User: The target is small ubiquitin-related modifier (SUMO): MADEKPKEGVKTENNDHINLKVAGQDASVVQFKTKRHTPLRKLMRPYCERQGLSERQIRFRFDGQPINGTDTPAQLEMADDDTIDMFQQQAGAFSASGHVFKA
The starting nanobody, numbered sequentially, is: EVQLVESGGGLVQAGESLRLSCAASGSSSSFEEMGWYRQPPGKQREGVAAIFDSDIEVYAESVKGRFAISKANAKNTVYLQMNSLRPEDTAVYYCKVEDSDGSYWGQGTQVTVSS

Advisor: All structures and binding outcomes here are computed predictions, not measurements.

User: Should I prioritize S29Y, F52Y and D99N together?

Advisor: Yes, predicted binding rises, making this the baseline. In the binder's CDR2, Tyr52 keeps phenylalanine's packing against target Pro46, and its hydroxyl adds a hydrogen bond to target Glu49. That plausibly helps, though this round doesn't isolate it. Binder positions 29 (CDR1) and 99 (CDR3) make no stable contact before or after.

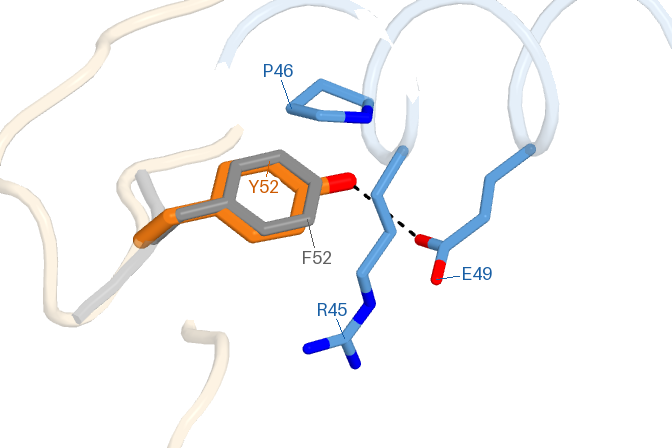
F52Y near target Arg45, Pro46 and Glu49, with the old side chain gray, the new one orange and target residues blue. Here and below, any dashes link polar atoms that lie close in one sampled model; only those that persist from model to model count as bonds in the text.

User: What would you anticipate from E57F with V58L?

Advisor: A large decline in predicted binding. Binder position 57 keeps its packing and backbone hydrogen bond with target Lys33. Binder Val58 rests against target Phe32, whereas leucine also reaches Val30, Pro46 and Arg50. The extra bulk may crowd the site, or losing glutamate beside a lysine may hurt.

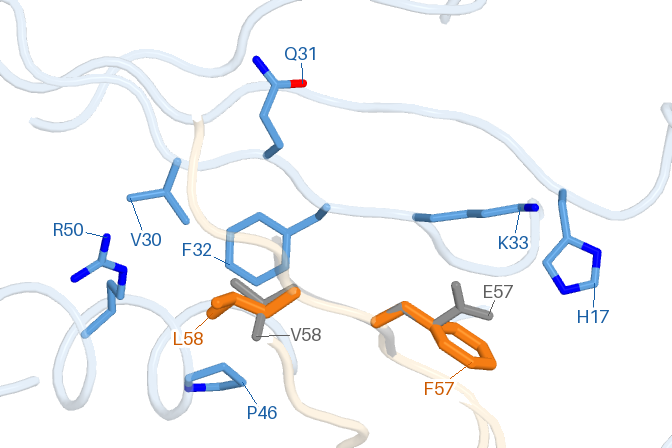
V58L and E57F near target Val30, Phe32, Lys33, Pro46 and Arg50.

User: Quick sanity check on Y52F, E98R and D101L: gain, loss or wash?

Advisor: A predicted wash, so the baseline stays. Phe52 gives up the hydrogen bond to target Glu49. In CDR3, Glu98 pairs with target Arg45 but sits near the like-charged Glu49; arginine reverses both relationships, perhaps an even trade. Binder Glu32 also loses its salt bridge to Arg45, and position 101 stays off the interface.

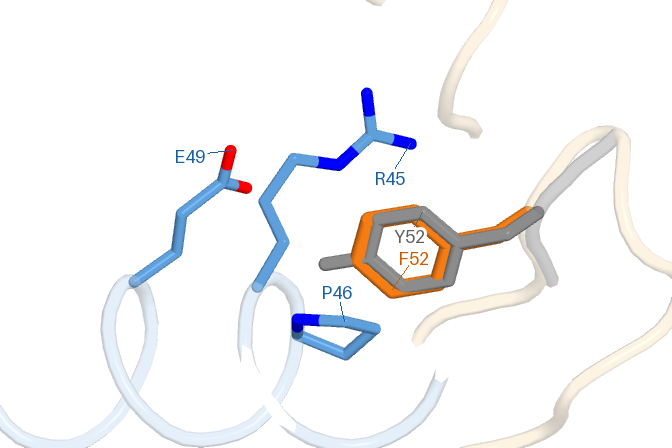
Y52F beside target Arg45, Pro46 and Glu49.

User: Does the E33S, Y52F, D55L variant enhance predicted binding?

Advisor: No, it sharply reduces it, and the model cannot place the binder reliably. The substitutions remove binder Glu33's charge near target Glu49, Tyr52's hydroxyl, and Asp55's charge at the fringe of target Lys33 and Lys35. Leucine may suit those lysines poorly, but the causes can't be separated.

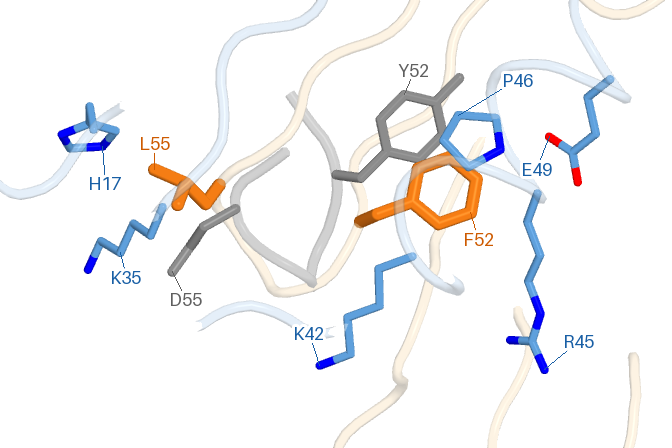
Y52F and D55L with target Lys35, Lys42, Pro46 and Glu49.

User: Should S54D with D101L be avoided?

Advisor: On this baseline, yes: predicted binding drops steeply, with no dependable pose. Binder Ser54 only grazes target Thr38 and Lys42, and binder Asp101 has no lasting contact, so the contacts don't explain the loss.

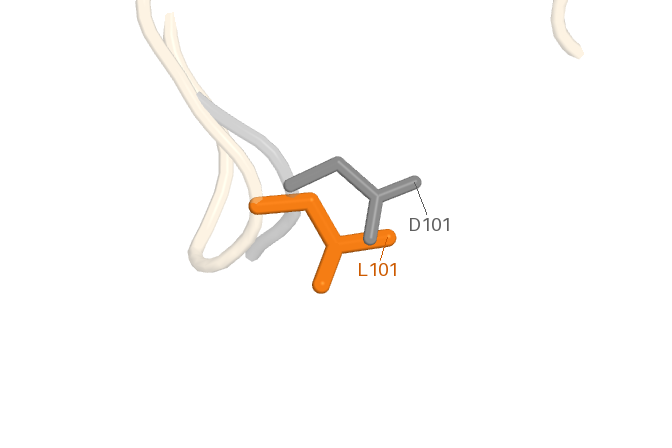
D101L, laid onto the earlier design's pose, with no target residue close enough to draw.

User: Explain whether Y52L, Y59E and E98L gain or lose affinity against the baseline.

Advisor: They lose a great deal of predicted affinity, and no trustworthy complex forms. The binder gives up its aromatic ring against target Pro46, its hydrogen bond to Glu49 and its Glu98 salt bridge to Arg45. Binder Tyr59, whose backbone pairs with target Gln31, changes too. Any of these could contribute.

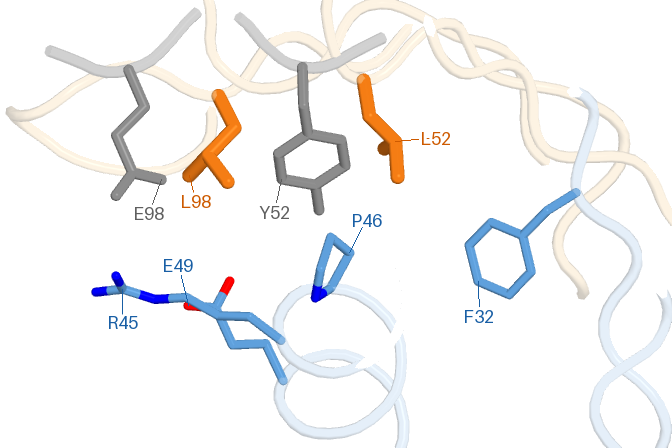
Y52L and E98L with target Phe32, Arg45, Pro46 and Glu49.

User: Should I prioritize S30P, D53G and E98S?

Advisor: Yes, predicted binding rises, and all three join the baseline. Ser98 drops both the salt bridge to target Arg45 and the repulsion from Glu49, so that bridge appears dispensable. Binder positions 30 and 53 make no stable contact either way. However, binder Asp55 now packs against target Lys35 and hydrogen-bonds to Thr38 and, through backbone, to Thr34. Glycine's flexibility may let CDR2 settle closer.

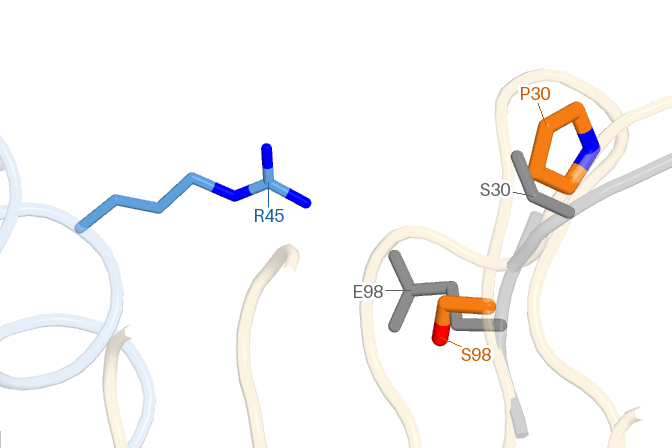
E98S and S30P, with target Arg45.

User: What would you anticipate from S54T, V58L and Y59M?

Advisor: A large predicted decline. Binder position 54 stays clear of the target, and Met59 keeps the backbone bond to target Gln31. Leu58 again spreads beyond target Phe32 to Val30 and Arg50. The binder shifts, losing hydrogen bonds from its Gly47 to Arg50 and Tyr52 to Glu49, plus Glu61's packing on target Val29. Recurring losses with leucine suggest it is too bulky here.

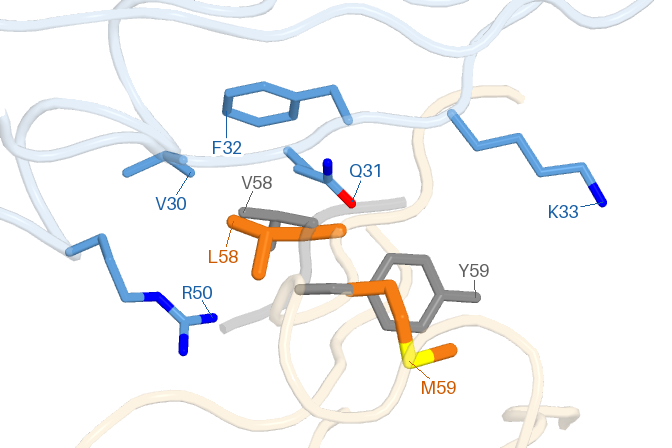
V58L and Y59M near target Val30, Gln31, Phe32 and Arg50.

User: Y52Q, E57Q and V58F: gain, loss or wash?

Advisor: A large predicted loss, with no reliable placement. Gln52 removes the ring against target Pro46, Gln57 removes the negative charge beside target Lys33, and Phe58 adds bulk where valine meets target Phe32. Crowding is plausible but not isolated.

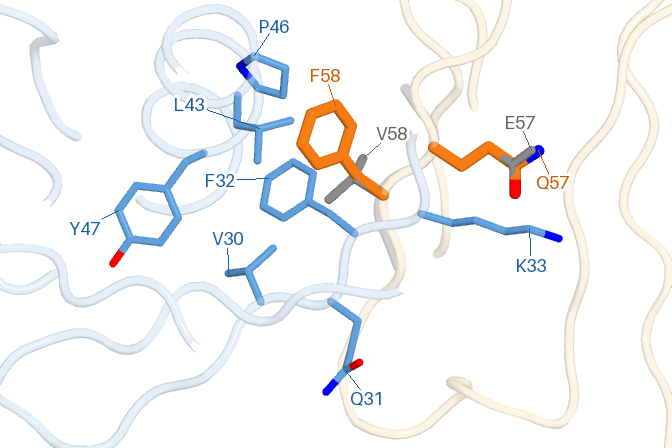
V58F and E57Q, laid onto the earlier design's pose, near target Val30, Phe32 and Lys33.

User: Does Y52N with D55N enhance predicted binding?

Advisor: No, it greatly reduces it and leaves the pose uncertain. Asparagine is probably too short to replace binder Tyr52 against target Pro46 and Glu49. At binder position 55 it keeps aspartate's shape but lacks a charge to complement target Lys35.

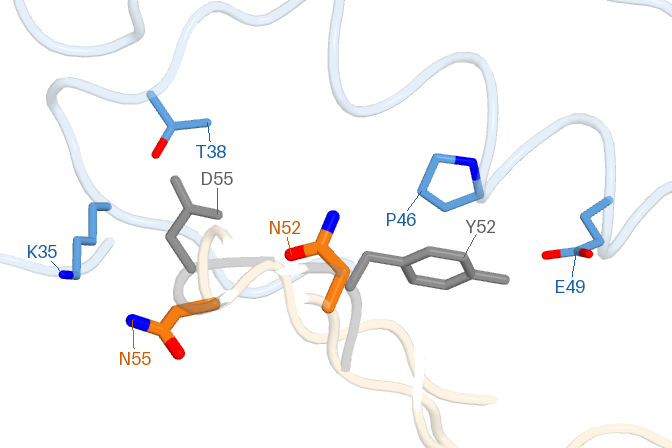
D55N and Y52N, laid onto the earlier design's pose, near target Lys35, Thr38, Pro46 and Glu49.

User: Should Y52F with S54N be avoided?

Advisor: Yes, predicted binding falls steeply, and no convincing pose emerges. Binder Ser54 has no stable contact to lose, while Phe52 cannot hydrogen-bond to target Glu49. Since phenylalanine is tolerated in round three, either the hydroxyl's value depends on context or Asn54 disturbs the loop.

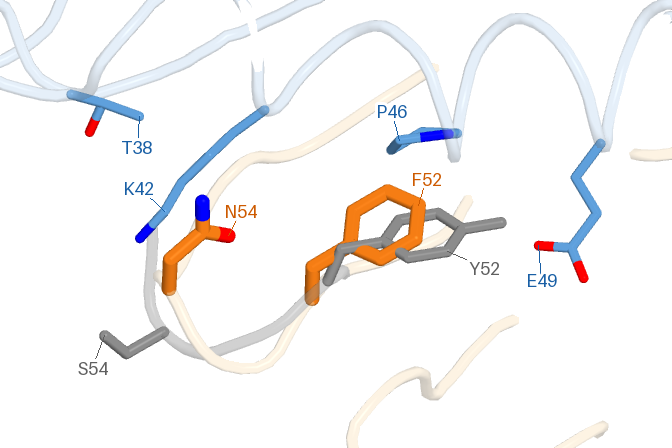
Y52F and S54N, laid onto the earlier design's pose, near target Thr38, Lys42, Pro46 and Glu49.

User: Explain whether E33M with S54D gains or loses affinity against the baseline.

Advisor: It gains predicted affinity and becomes the baseline. Binder Met33 makes no stable contact but removes a negative charge near target Glu49, against which Tyr52 now also packs. Relieved repulsion is a plausible reason. Asp54, previously out of contact as serine, just brushes target Lys35. It also features in round five's loss, so its effect may depend on the accompanying substitutions.

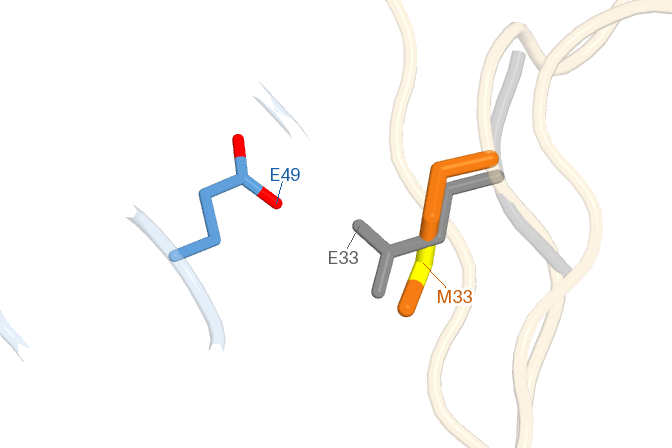
E33M near target Glu49.

User: Should I prioritize Y52H, I56L and Y59W?

Advisor: No, predicted binding falls sharply. His52 keeps target Pro46 but loses Glu49. Binder Ile56 nestles among target Phe32, Thr38, Lys42 and Leu43, whereas the differently branched leucine retains only Phe32 and Leu43. Trp59 keeps its backbone bond and adds packing along target Gln31 to Lys33. That apparently cannot compensate, as binder Asp55's hydrogen bonds and Glu32's salt bridge also disappear.

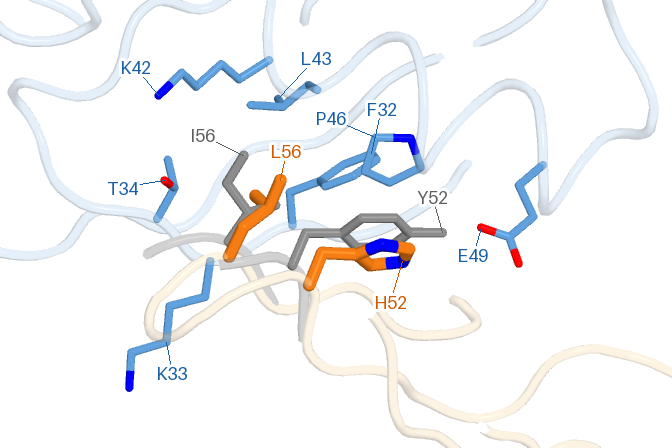
I56L and Y52H with target Phe32, Lys42, Leu43, Pro46 and Glu49.

User: What would you anticipate from D55S with V58W?

Advisor: A decline in predicted binding. Ser55 preserves the contacts with target Thr34, Lys35 and Thr38, but not the salt bridge Asp55 now makes with Lys42. Trp58 reaches past target Phe32 to Arg50, which swaps its hydrogen bond with binder Gly47 for bonds with Tyr37 and Tyr52. Binder Tyr59 and Glu61 let go of target Gln31 and Val29, suggesting that bulk pries the strands apart.

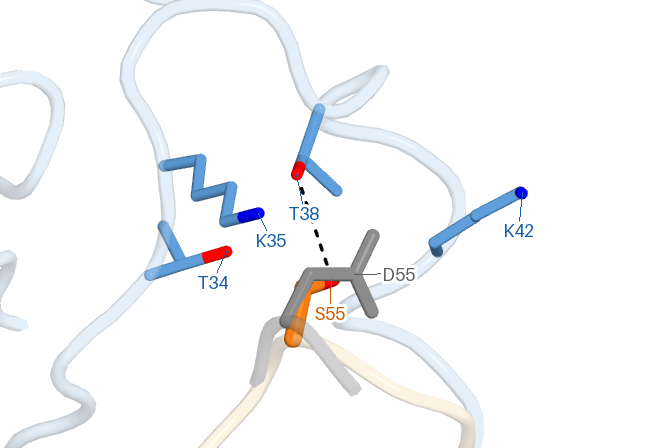
D55S beside target Thr34, Lys35, Thr38 and Lys42.

User: Y52F, D55G and Y59R: gain, loss or wash?

Advisor: A large predicted loss, without a credible pose. Phe52 cannot hydrogen-bond to target Glu49, Gly55 has no side chain for target Thr38 or Lys42, and Arg59 brings positive charge toward a lysine-bearing target strand. Their individual effects remain unresolved.

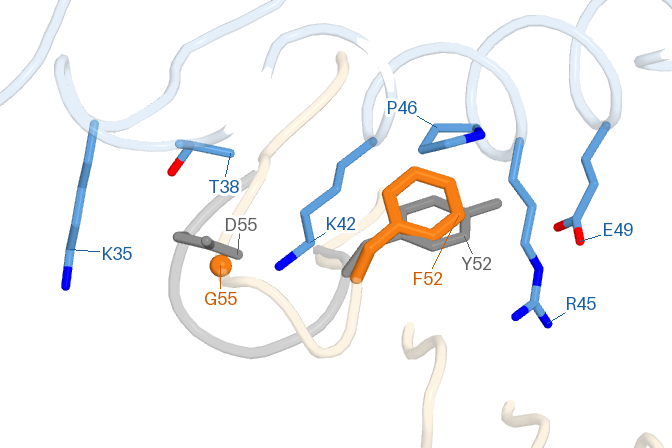
Y52F and D55G, laid onto the earlier design's pose, near target Thr38, Lys42, Pro46 and Glu49.

User: Does D55E with V58D enhance predicted binding?

Advisor: No, it reduces it greatly. The longer Glu55 keeps the salt bridge to target Lys42 and bonds to Lys35's backbone, but loses the hydrogen bonds to Thr34 and Thr38. Asp58 gains a salt bridge to target Arg50, yet puts charge against the nonpolar Phe32. The binder shifts and its Tyr59 unpairs from target Gln31, probably outweighing the new bridge.

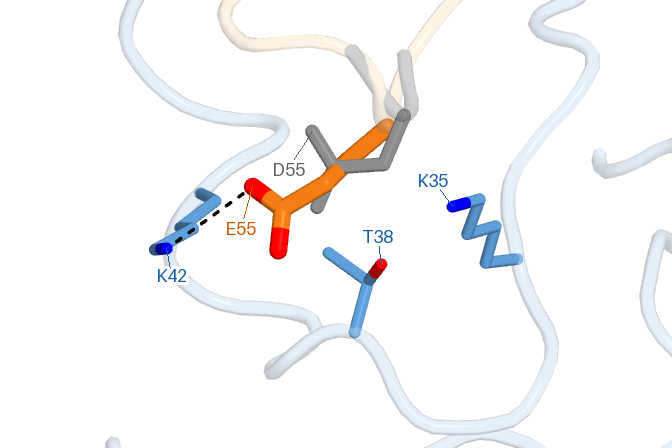
D55E near target Lys35, Thr38 and Lys42.

User: Which design is best overall, and what does this target want?

Advisor: The round twelve design, carrying S29Y, S30P, E33M, F52Y, D53G, S54D, E98S and D99N. It has a confidently modelled interface and is predicted to bind far better than the start: EVQLVESGGGLVQAGESLRLSCAASGSSYPFEMMGWYRQPPGKQREGVAAIYGDDIEVYAESVKGRFAISKANAKNTVYLQMNSLRPEDTAVYYCKVSNSDGSYWGQGTQVTVSS

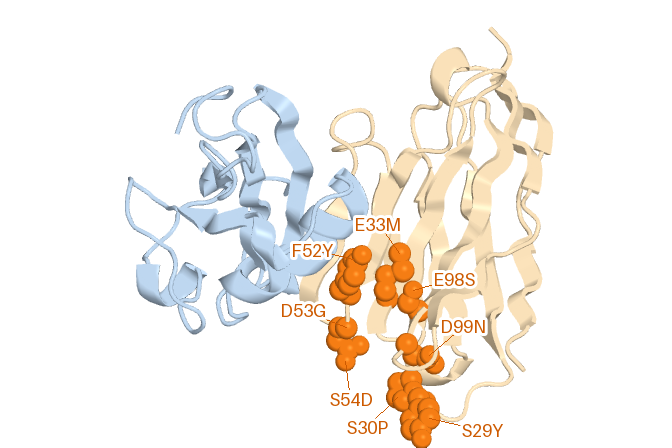
The final complex, with the target pale blue, the binder pale orange and side chains that differ from the start as orange spheres.

The predictions favor an interface carried by CDR2. Binder Glu57 and Tyr59 pair through backbone with the target strand at Lys33 and Gln31. Ile56 and Val58 supply compact, branched nonpolar side chains against target Phe32. Tyr52 offers a ring for the helix at Pro46 and a hydroxyl for Glu49, while Asp55 offers a short acidic side chain for Thr38 and Lys42. Around this core, binder Glu32 pairs with target Arg45, and framework Gly47, Glu61 and Lys64 meet Arg50, Val29 and Gln31.

The predictions also lean toward neutral binder residues at 33 and 98, near target Glu49. They disfavor bulk or charge at 58, replacing Asp55, and dropping the ring at 52, although every substitution here comes in combination. Extra contacts are no bargain when they displace the strand pairing.